Nanobody variants against Aeropyrum pernix uracil phosphoribosyltransferase

This site on Aeropyrum pernix uracil phosphoribosyltransferase mixes arginines, nonpolar side chains and an exposed strand edge. A binder has to cover the nonpolar surface while compensating charged and backbone groups for the water it displaces. All structures and binding effects described here are computed, and none is measured.

Target sequence: MVAAVRVIGGETPLARYVLKVLRDRTTGFPEFRRYVRIAGSILAVYIAGELGWVEEEVETPLGAKAKELAPAGPVYLVGILGASLPMVEGFASMMPEARIALVAARRVEEPGRLKIEVYYSRLPRMFDGPAVVLDPMLATGKTVAEAVRLARDRGASKVVIGSIIASRQGVEYISSLYGDTPIYTLALDPELDENYFIVPGLGDAGDRALGVEP

Starting nanobody: EVQLVESGGGLVQPGGSLRLSCAASDFTFSAFRMSWVRQAPGKGLEWIGSITSGGSTDYNPSLKSLVTISRDNSKNTLYLQMNSLRAEDTATYYCARTYEMDNTLQGKTTEWEEYDYWGQGTTVTVSS

Modelled complex:
């Protein structure tokens, strides 16, 4: 029932250390932003296993040959604008040829429903390689689901989701729509509050990462 | 790092034909969209055409009747065939690895081609 969800906090103490810094209410915005970037780099290490690779032979400065790996083709990062900016940069630092796409969305109130409107996007016309959707907070899952839909509509046959903290509700929502889409997150938290913040979470990732007040 | 090396340029008479090659290395050539672009002396860059990983081509409408783009994925090579050459086709010809993007803001879409790697270029001179 649940898509493959991988909680990185259970696999490396470094993820738990990053979470300690990000969850701590006393962490200021320069350090918060830096650790969001580090979280993005950690995600790249773990998400790499979902991406396609080919063997390539290289020649070392000694003139010797070695077989290593290179991406099988294009790789796309889809950043959910706001707090994802440092996260995308951290991921890209690990895979510098990855191409960056952007989605900006806002909440639109409707009777009985939370609706998401994408008002800006910068996307490849065709996702001719795997797409990694990056959002620090997978809360209700609705914005991430819309980004996944956009990538799939543009031909992405493989989509992977990366987050710092996911809620159980958000994971279940994604699984109900895209059961074949893996979710990688540093932590999986049990609930959302009345304002759709993840609890215990880390507060408002956008405000904390970008140094601006709403 | 991605390498793209053009060859086949030189002096050709008006009305002649020329085939340019672009040798690709250090990436999975068969998985990427590729383009040819040229720059005439003292002019800006002019897109000639592109070819997808699957072999579908798209051309600058003003050049479509004069050029053919092809690729040989087994040799990691991109080709540009040019026919009925004219003096105005004198230019440096570049091979590039590309992808198409669009940007949509509140319903308005702008499209462009993004070039992530370029070759050094090969010069074609069409002259008597």
């Amino acid at each position: 029932m649940v898509a493959a969800v991988r909680v990185i906090g259970g696999e490396t103490p470094l993820a738990r250390y990053v979470l300690k810094v990000l969850r701590d209410r006393t962490t200021g915005f320069p350090e918060f932003r830096r650790y969001v970037r580090i979280a993005g780099s950690i995600l790249a290490v773990y998400i790499a296993g979902e991406l396609g690779w080919v063997e390539e032979e290289v020649e070392t400065p000694l003139g010797a040959k070695a077989k290593e790996l290179a991406p099988a083709g294009p790789v796309y990062l889809v950043g959910i604008l706001g707090a994802s900016l440092p996260m995308v940069e951290g991921f890209a630092s690990m895979m510098p040829e990855a191409r960056i796409a952007l989605v900006a969305a806002r909440r639109v109130e409707e009777p009985g429903r939370l609706k998401i409107e994408v008002y800006y996007s910068r996307l490849p016309r065709m996702f001719d390689g795997p797409a990694v959707v990056l959002d620090p907070m997978l809360a209700t899952g609705k914005t991430v689901a819309e980004a996944v839909r956009l990538a799939r509509d543009r031909g992405a046959s493989k989509v992977v989701i990366g987050s710092i903290i996911a809620s159980r509700q958000g994971v279940e929502y994604i699984s109900s729509l895209y059961g074949d889409t893996p979710i990688y997150t540093l932590a999986l938290d049990p609930e959302l509050d009345e304002n759709y913040f993840i609890v215990p979470g880390l507060g408002d990732a956008g405000d904390r990462a970008l140094g601006v007040e709403p | 790092e991605v390498q793209l090396v053009e060859s086949g340029g030189g002096l050709v008479q008006p009305g002649g034909s020329l085939r340019l090659s672009c040798a690709a290395s250090d990436f999975t050539f068969s998985a990427f969209r590729m383009s040819w672009v040229r720059q005439a002396p003292g002019k800006g860059l002019e897109w000639i055409g592109s070819i997808t990983s699957g072999g579908s081509t798209d051309y600058n409408p003003s050049l479509k009747s004069l050029v053919t783009i092809s690729r040989d994925n087994s040799k990691n090579t991109l080709y540009l065939q040019m026919n009925s050459l004219r003096a105005e086709d004198t230019a440096t010809y570049y091979c590039a690895r590309t992808y198409e993007m669009d940007n949509t803001l509140q319903g308005k879409t702008t499209e462009w081609e993004e070039y992530d790697y370029w070759g050094q270029g090969t010069t074609v001179t069409v002259s008597s």

Numbering is sequential along each chain, without an antibody scheme. Initially, binder CDR3 residues 100, 102, 104 and 106 make backbone hydrogen bonds to target Arg125, Leu123, Ser121 and Tyr119, while CDR1 rests on the target loop from Ala72 to Pro74. Each variant is built on and compared with the working design, the best so far.

Once p.Phe32Asp/p.Met101Tyr is introduced, the predicted interaction weakens greatly, and the start is retained. Beforehand, binder Phe32 lies against target Gly73, Pro74 and Arg99, and binder Met101 against target Arg122, Leu123 and Pro124. The variant cannot be placed reliably. A carboxylate may suit the nonpolar loop contact poorly, but neither edit is tested alone.

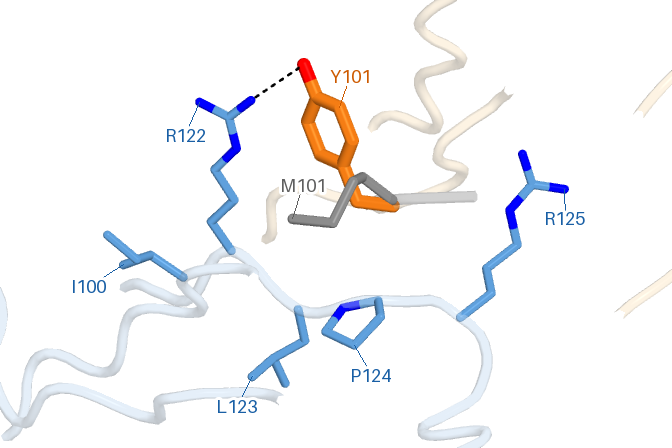
The p.Met101Tyr edit near target Ile100 and Arg122 to Arg125, with the old side chain gray, the new one orange and target residues blue. These views use one predicted model apiece and draw its polar contacts as dashes; some don't hold up in repeat predictions, and the text doesn't count them.

For predicted binding, p.Met101Trp/p.Asn103Ser is beneficial, and this variant becomes the working design. Binder Trp101 keeps the methionine's partners and also reaches target Arg99, Ile100 and Ala101, while binder Tyr99 gains target Pro74 and Tyr76. Binder Ser103 gives up the asparagine's hydrogen bond to target Tyr120. The broad indole plausibly helps by spanning neighbouring strands, though the serine may contribute.

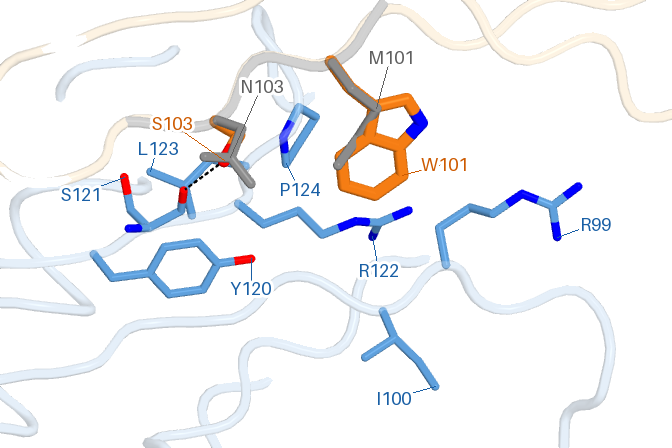
The p.Met101Trp/p.Asn103Ser edits with target Arg99, Ile100 and Tyr120 to Pro124.

Should the binder carry p.Ala31Tyr/p.Phe32Met, its affinity is expected to fall sharply, so neither edit is kept. Binder Tyr31 presses on target Ala72 and Gly73, which alanine only grazes, but binder Met32 keeps only Pro74 of the phenylalanine's target partners. Added bulk at 31 may be a poor substitute for a ring at 32.

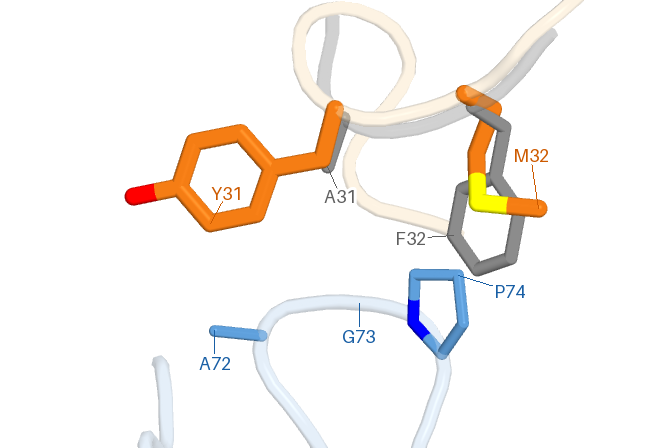
The p.Ala31Tyr/p.Phe32Met edits beside target Ala72, Gly73 and Pro74.

Variant p.Phe32Tyr/p.Glu114Ser is modelled as a weaker binder and is set aside. Binder Tyr32 preserves the ring's packing and adds a hydrogen bond to the target Gly73 backbone. In CDR3, Ser114 loses the glutamate's salt bridge and packing with target Arg99, and binder Tyr99 and Trp101 lose some packing too. These losses may outweigh the new bond.

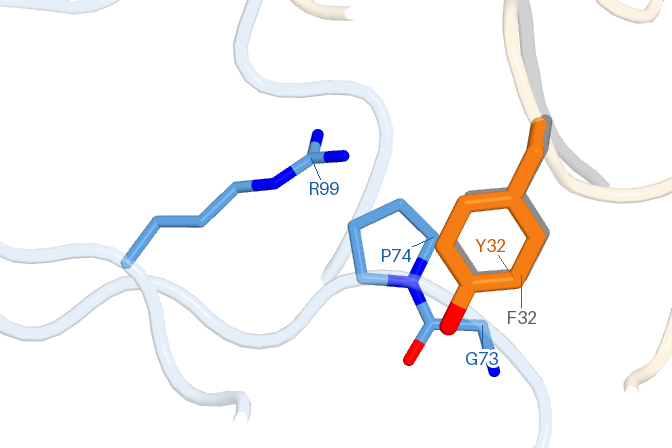
The p.Phe32Tyr edit with target Gly73, Pro74 and Arg99.

With p.Trp101Thr/p.Thr104Leu in place, the computed interaction weakens severely, and the working design stands. No dependable pose remains to compare with the tryptophan's broad packing or binder Thr104's backbone bond to target Ser121. Threonine is probably too small to replace the indole, although the leucine could also be responsible.

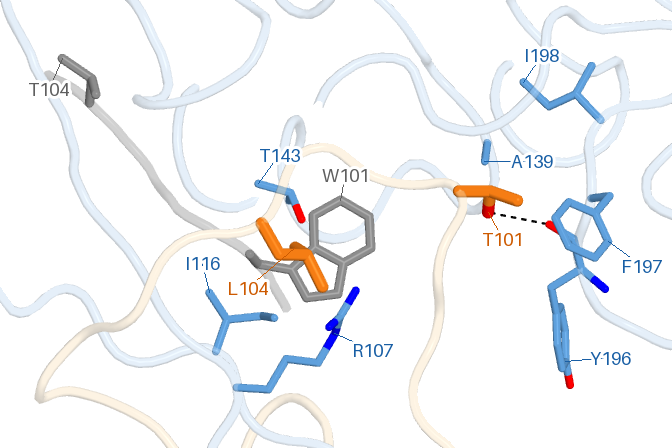
The p.Trp101Thr/p.Thr104Leu edits, with the old binder overlaid on the new pose, near target Arg107, Ile116, Tyr196 and Phe197.

For modelled binding, p.Trp101Met/p.Asp116Asn is very harmful, and both edits are dropped. They remove the indole and the charge that binder Asp116 pairs with target Arg99, leaving the binding geometry uncertain. Met101 supports a pose in the starting nanobody, which suggests that the asparagine or the combination matters.

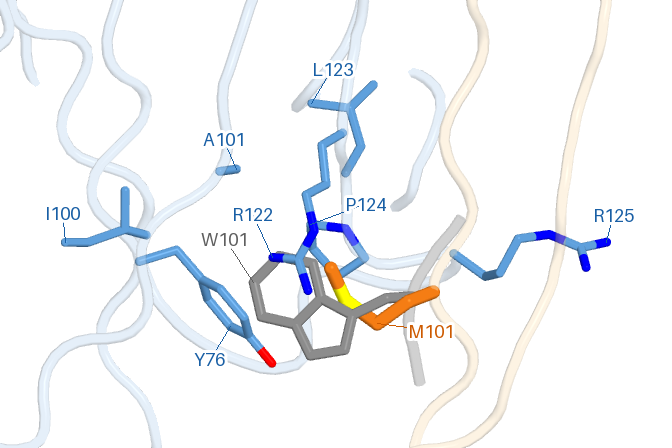
The p.Trp101Met edit among target Tyr76, Ile100, Ala101 and Arg122 to Arg125.

If the binder carries p.Ser103Gly alone, its predicted affinity drops steeply, so serine stays. Binder Ser103 only brushes target Tyr120, Ser121 and Arg122, yet the glycine variant has no trustworthy placement. Contacts do not explain this; glycine may make the strand-pairing part of CDR3 too flexible.

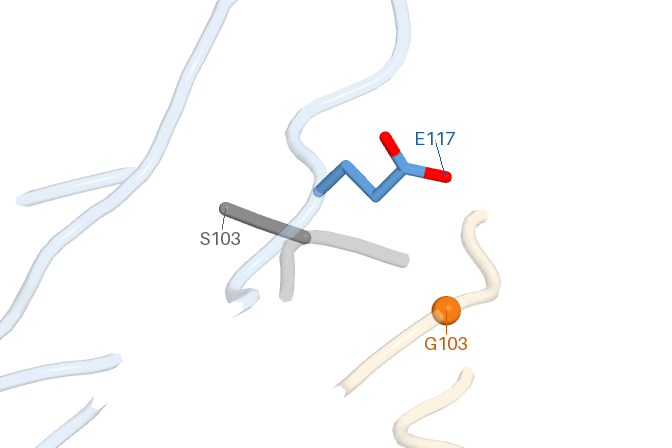
The p.Ser103Gly edit near target Glu117, with the old binder overlaid on the new pose.

Variant p.Phe32Tyr/p.Gln106Glu is predicted to be an improved binder and becomes the working design. Binder Tyr32 still covers target Gly73 and Pro74. Binder Glu106 retains the backbone bond to target Tyr119 and adds a salt bridge to target Arg106, though it also approaches the target's negative Glu117. The pairing leaves open which edit brings the gain.

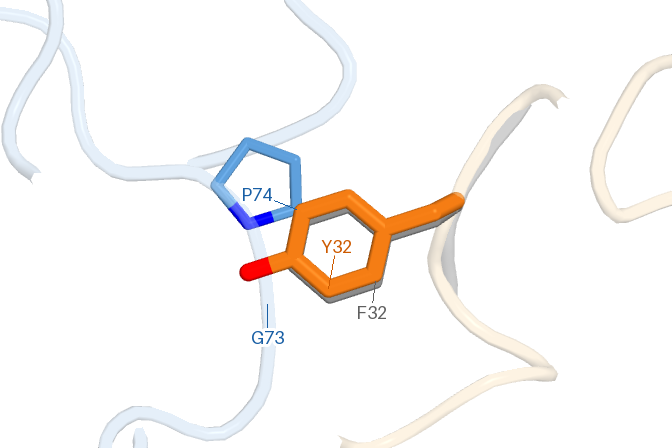
The p.Phe32Tyr edit against target Gly73 and Pro74.

Once p.Asp26His/p.Ser103Leu is introduced, the predicted interaction persists essentially unaltered, and the edits are not adopted. Either residue at CDR1 position 26 merely skims target Glu56. Binder Leu103 leans on target Tyr120, whereas the working design's serine meets Arg122. Elsewhere, binder Asp102 gains a salt bridge to target Arg125 as binder Asp116 loses its bridge to Arg99, perhaps an even trade.

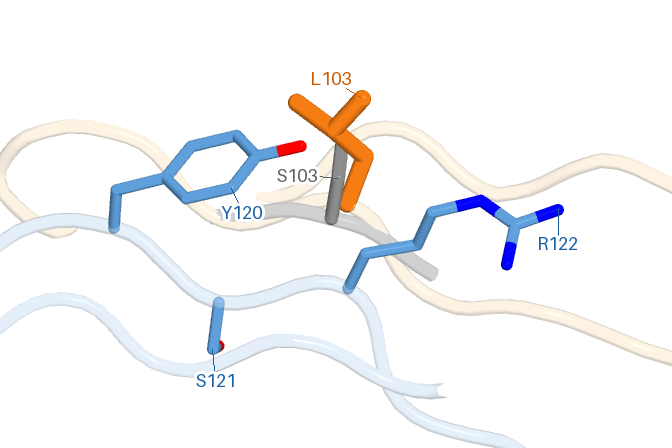
The p.Ser103Leu edit with target Tyr120, Ser121 and Arg122.

For computed binding, p.Asp26His/p.Ser50Arg is slightly beneficial, and both edits are carried forward. Binder His26 remains marginal to target Glu56. In CDR2, Arg50 replaces a serine with no lasting contact and sits near target Arg125, an ordinarily repulsive arrangement. A new salt bridge from binder Arg33 to target Asp128 suggests that the small benefit is indirect.

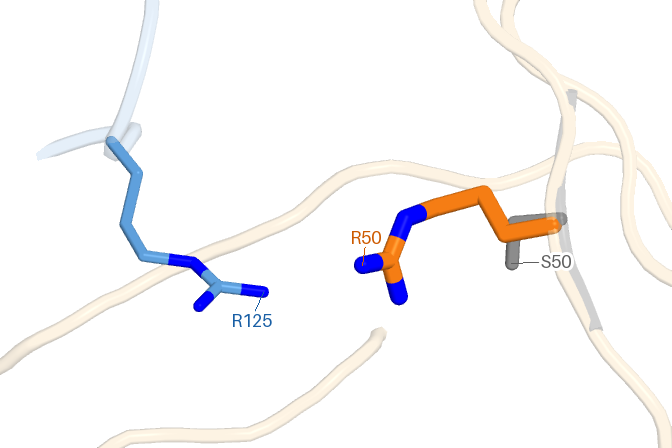
The p.Ser50Arg edit near target Arg125.

Should the binder carry p.Tyr99His/p.Trp112Gln, its expected affinity holds roughly steady, leaving the working design unchanged. Binder His99 keeps target Arg99 but loses Pro74 and Tyr76, and binder Gln112 scarcely reaches target Arg122, where the tryptophan rests. Target Arg125 loses its salt bridge to binder Glu111 but gains one to Asp102 and a hydrogen bond from the Trp101 backbone, which may compensate.

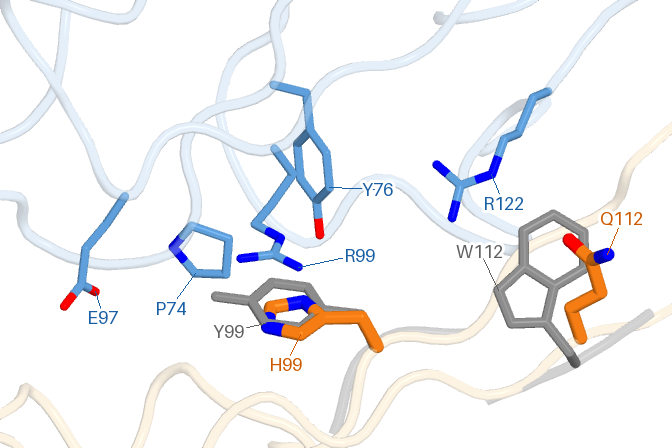
The p.Tyr99His/p.Trp112Gln edits with target Pro74, Tyr76, Glu97, Arg99 and Arg122.

Variant p.Thr104Asn is modelled as about equivalent to the working design and is not retained. Both residues bond to target Ser121 through the backbone, which probably explains why this polar exchange matters little.

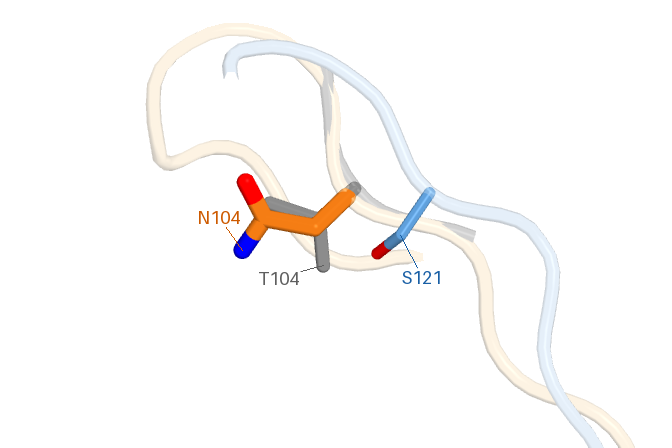
The p.Thr104Asn edit beside target Ser121.

Once p.Arg50Ser/p.Glu111Asp is made, the predicted interaction weakens drastically, and the variant is discarded. Binder Glu111 lies along target Arg125 and forms a salt bridge with it; after the edits, no pose is credible. Since earlier working designs tolerate Ser50, the shorter reach of aspartate is the likelier cause.

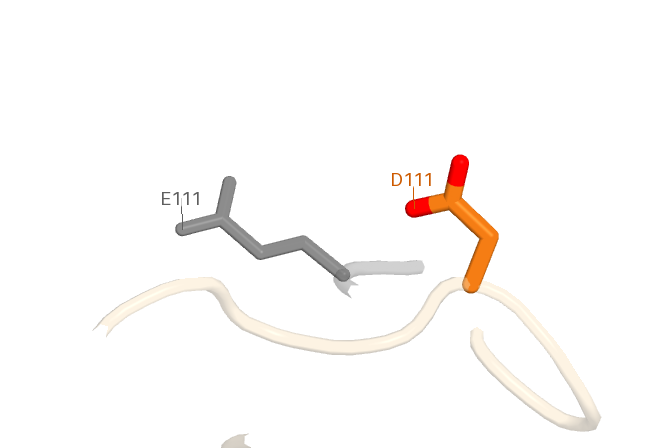
The p.Glu111Asp edit, with the old binder overlaid on the new pose.

For predicted binding, p.Glu106Ala is largely inconsequential, and glutamate stays. Binder Ala106 loses the salt bridge to target Arg106 and hardly meets Tyr119. This end of the pairing therefore seems dispensable, hinting that the earlier gain owes more to binder Tyr32.

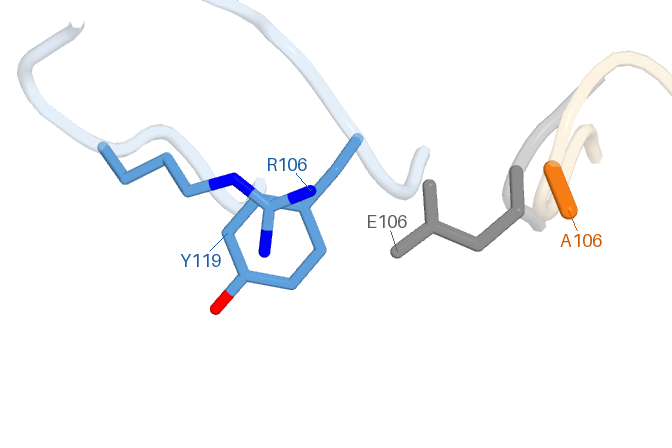
The p.Glu106Ala edit with target Arg106 and Tyr119.

The best design overall carries p.Asp26His/p.Phe32Tyr/p.Ser50Arg/p.Met101Trp/p.Asn103Ser/p.Gln106Glu. It has a confidently modelled interface and is predicted to bind far better than the start.

Final sequence: EVQLVESGGGLVQPGGSLRLSCAASHFTFSAYRMSWVRQAPGKGLEWIGRITSGGSTDYNPSLKSLVTISRDNSKNTLYLQMNSLRAEDTATYYCARTYEWDSTLEGKTTEWEEYDYWGQGTTVTVSS

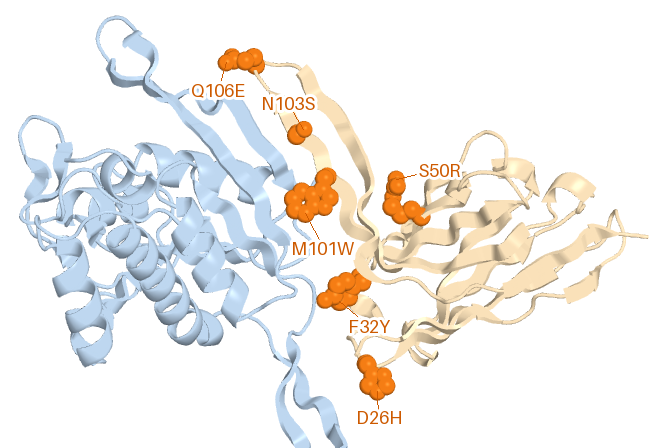
The final complex, with the target pale blue, the binder pale orange and side chains that differ from the start as orange spheres.

Against this target, the predictions favor a CDR3 that pairs its backbone with the target strand edge, a broad tryptophan at binder position 101, and an aromatic ring at binder 32 over target Gly73 and Pro74. They also favor acids facing target arginines: binder Glu111 at Arg125, and binder Glu114 and Asp116 at Arg99. Most of these preferences are inferred from paired edits, and not every salt bridge is needed. Binder positions 99, 106 and 112 tolerate the smaller residues tried, 103 accepts leucine, and 104 accepts asparagine. The clearest thing to avoid is glycine at binder 103, followed by combinations that shrink Trp101, remove the ring at 32, or shorten or neutralize those acids.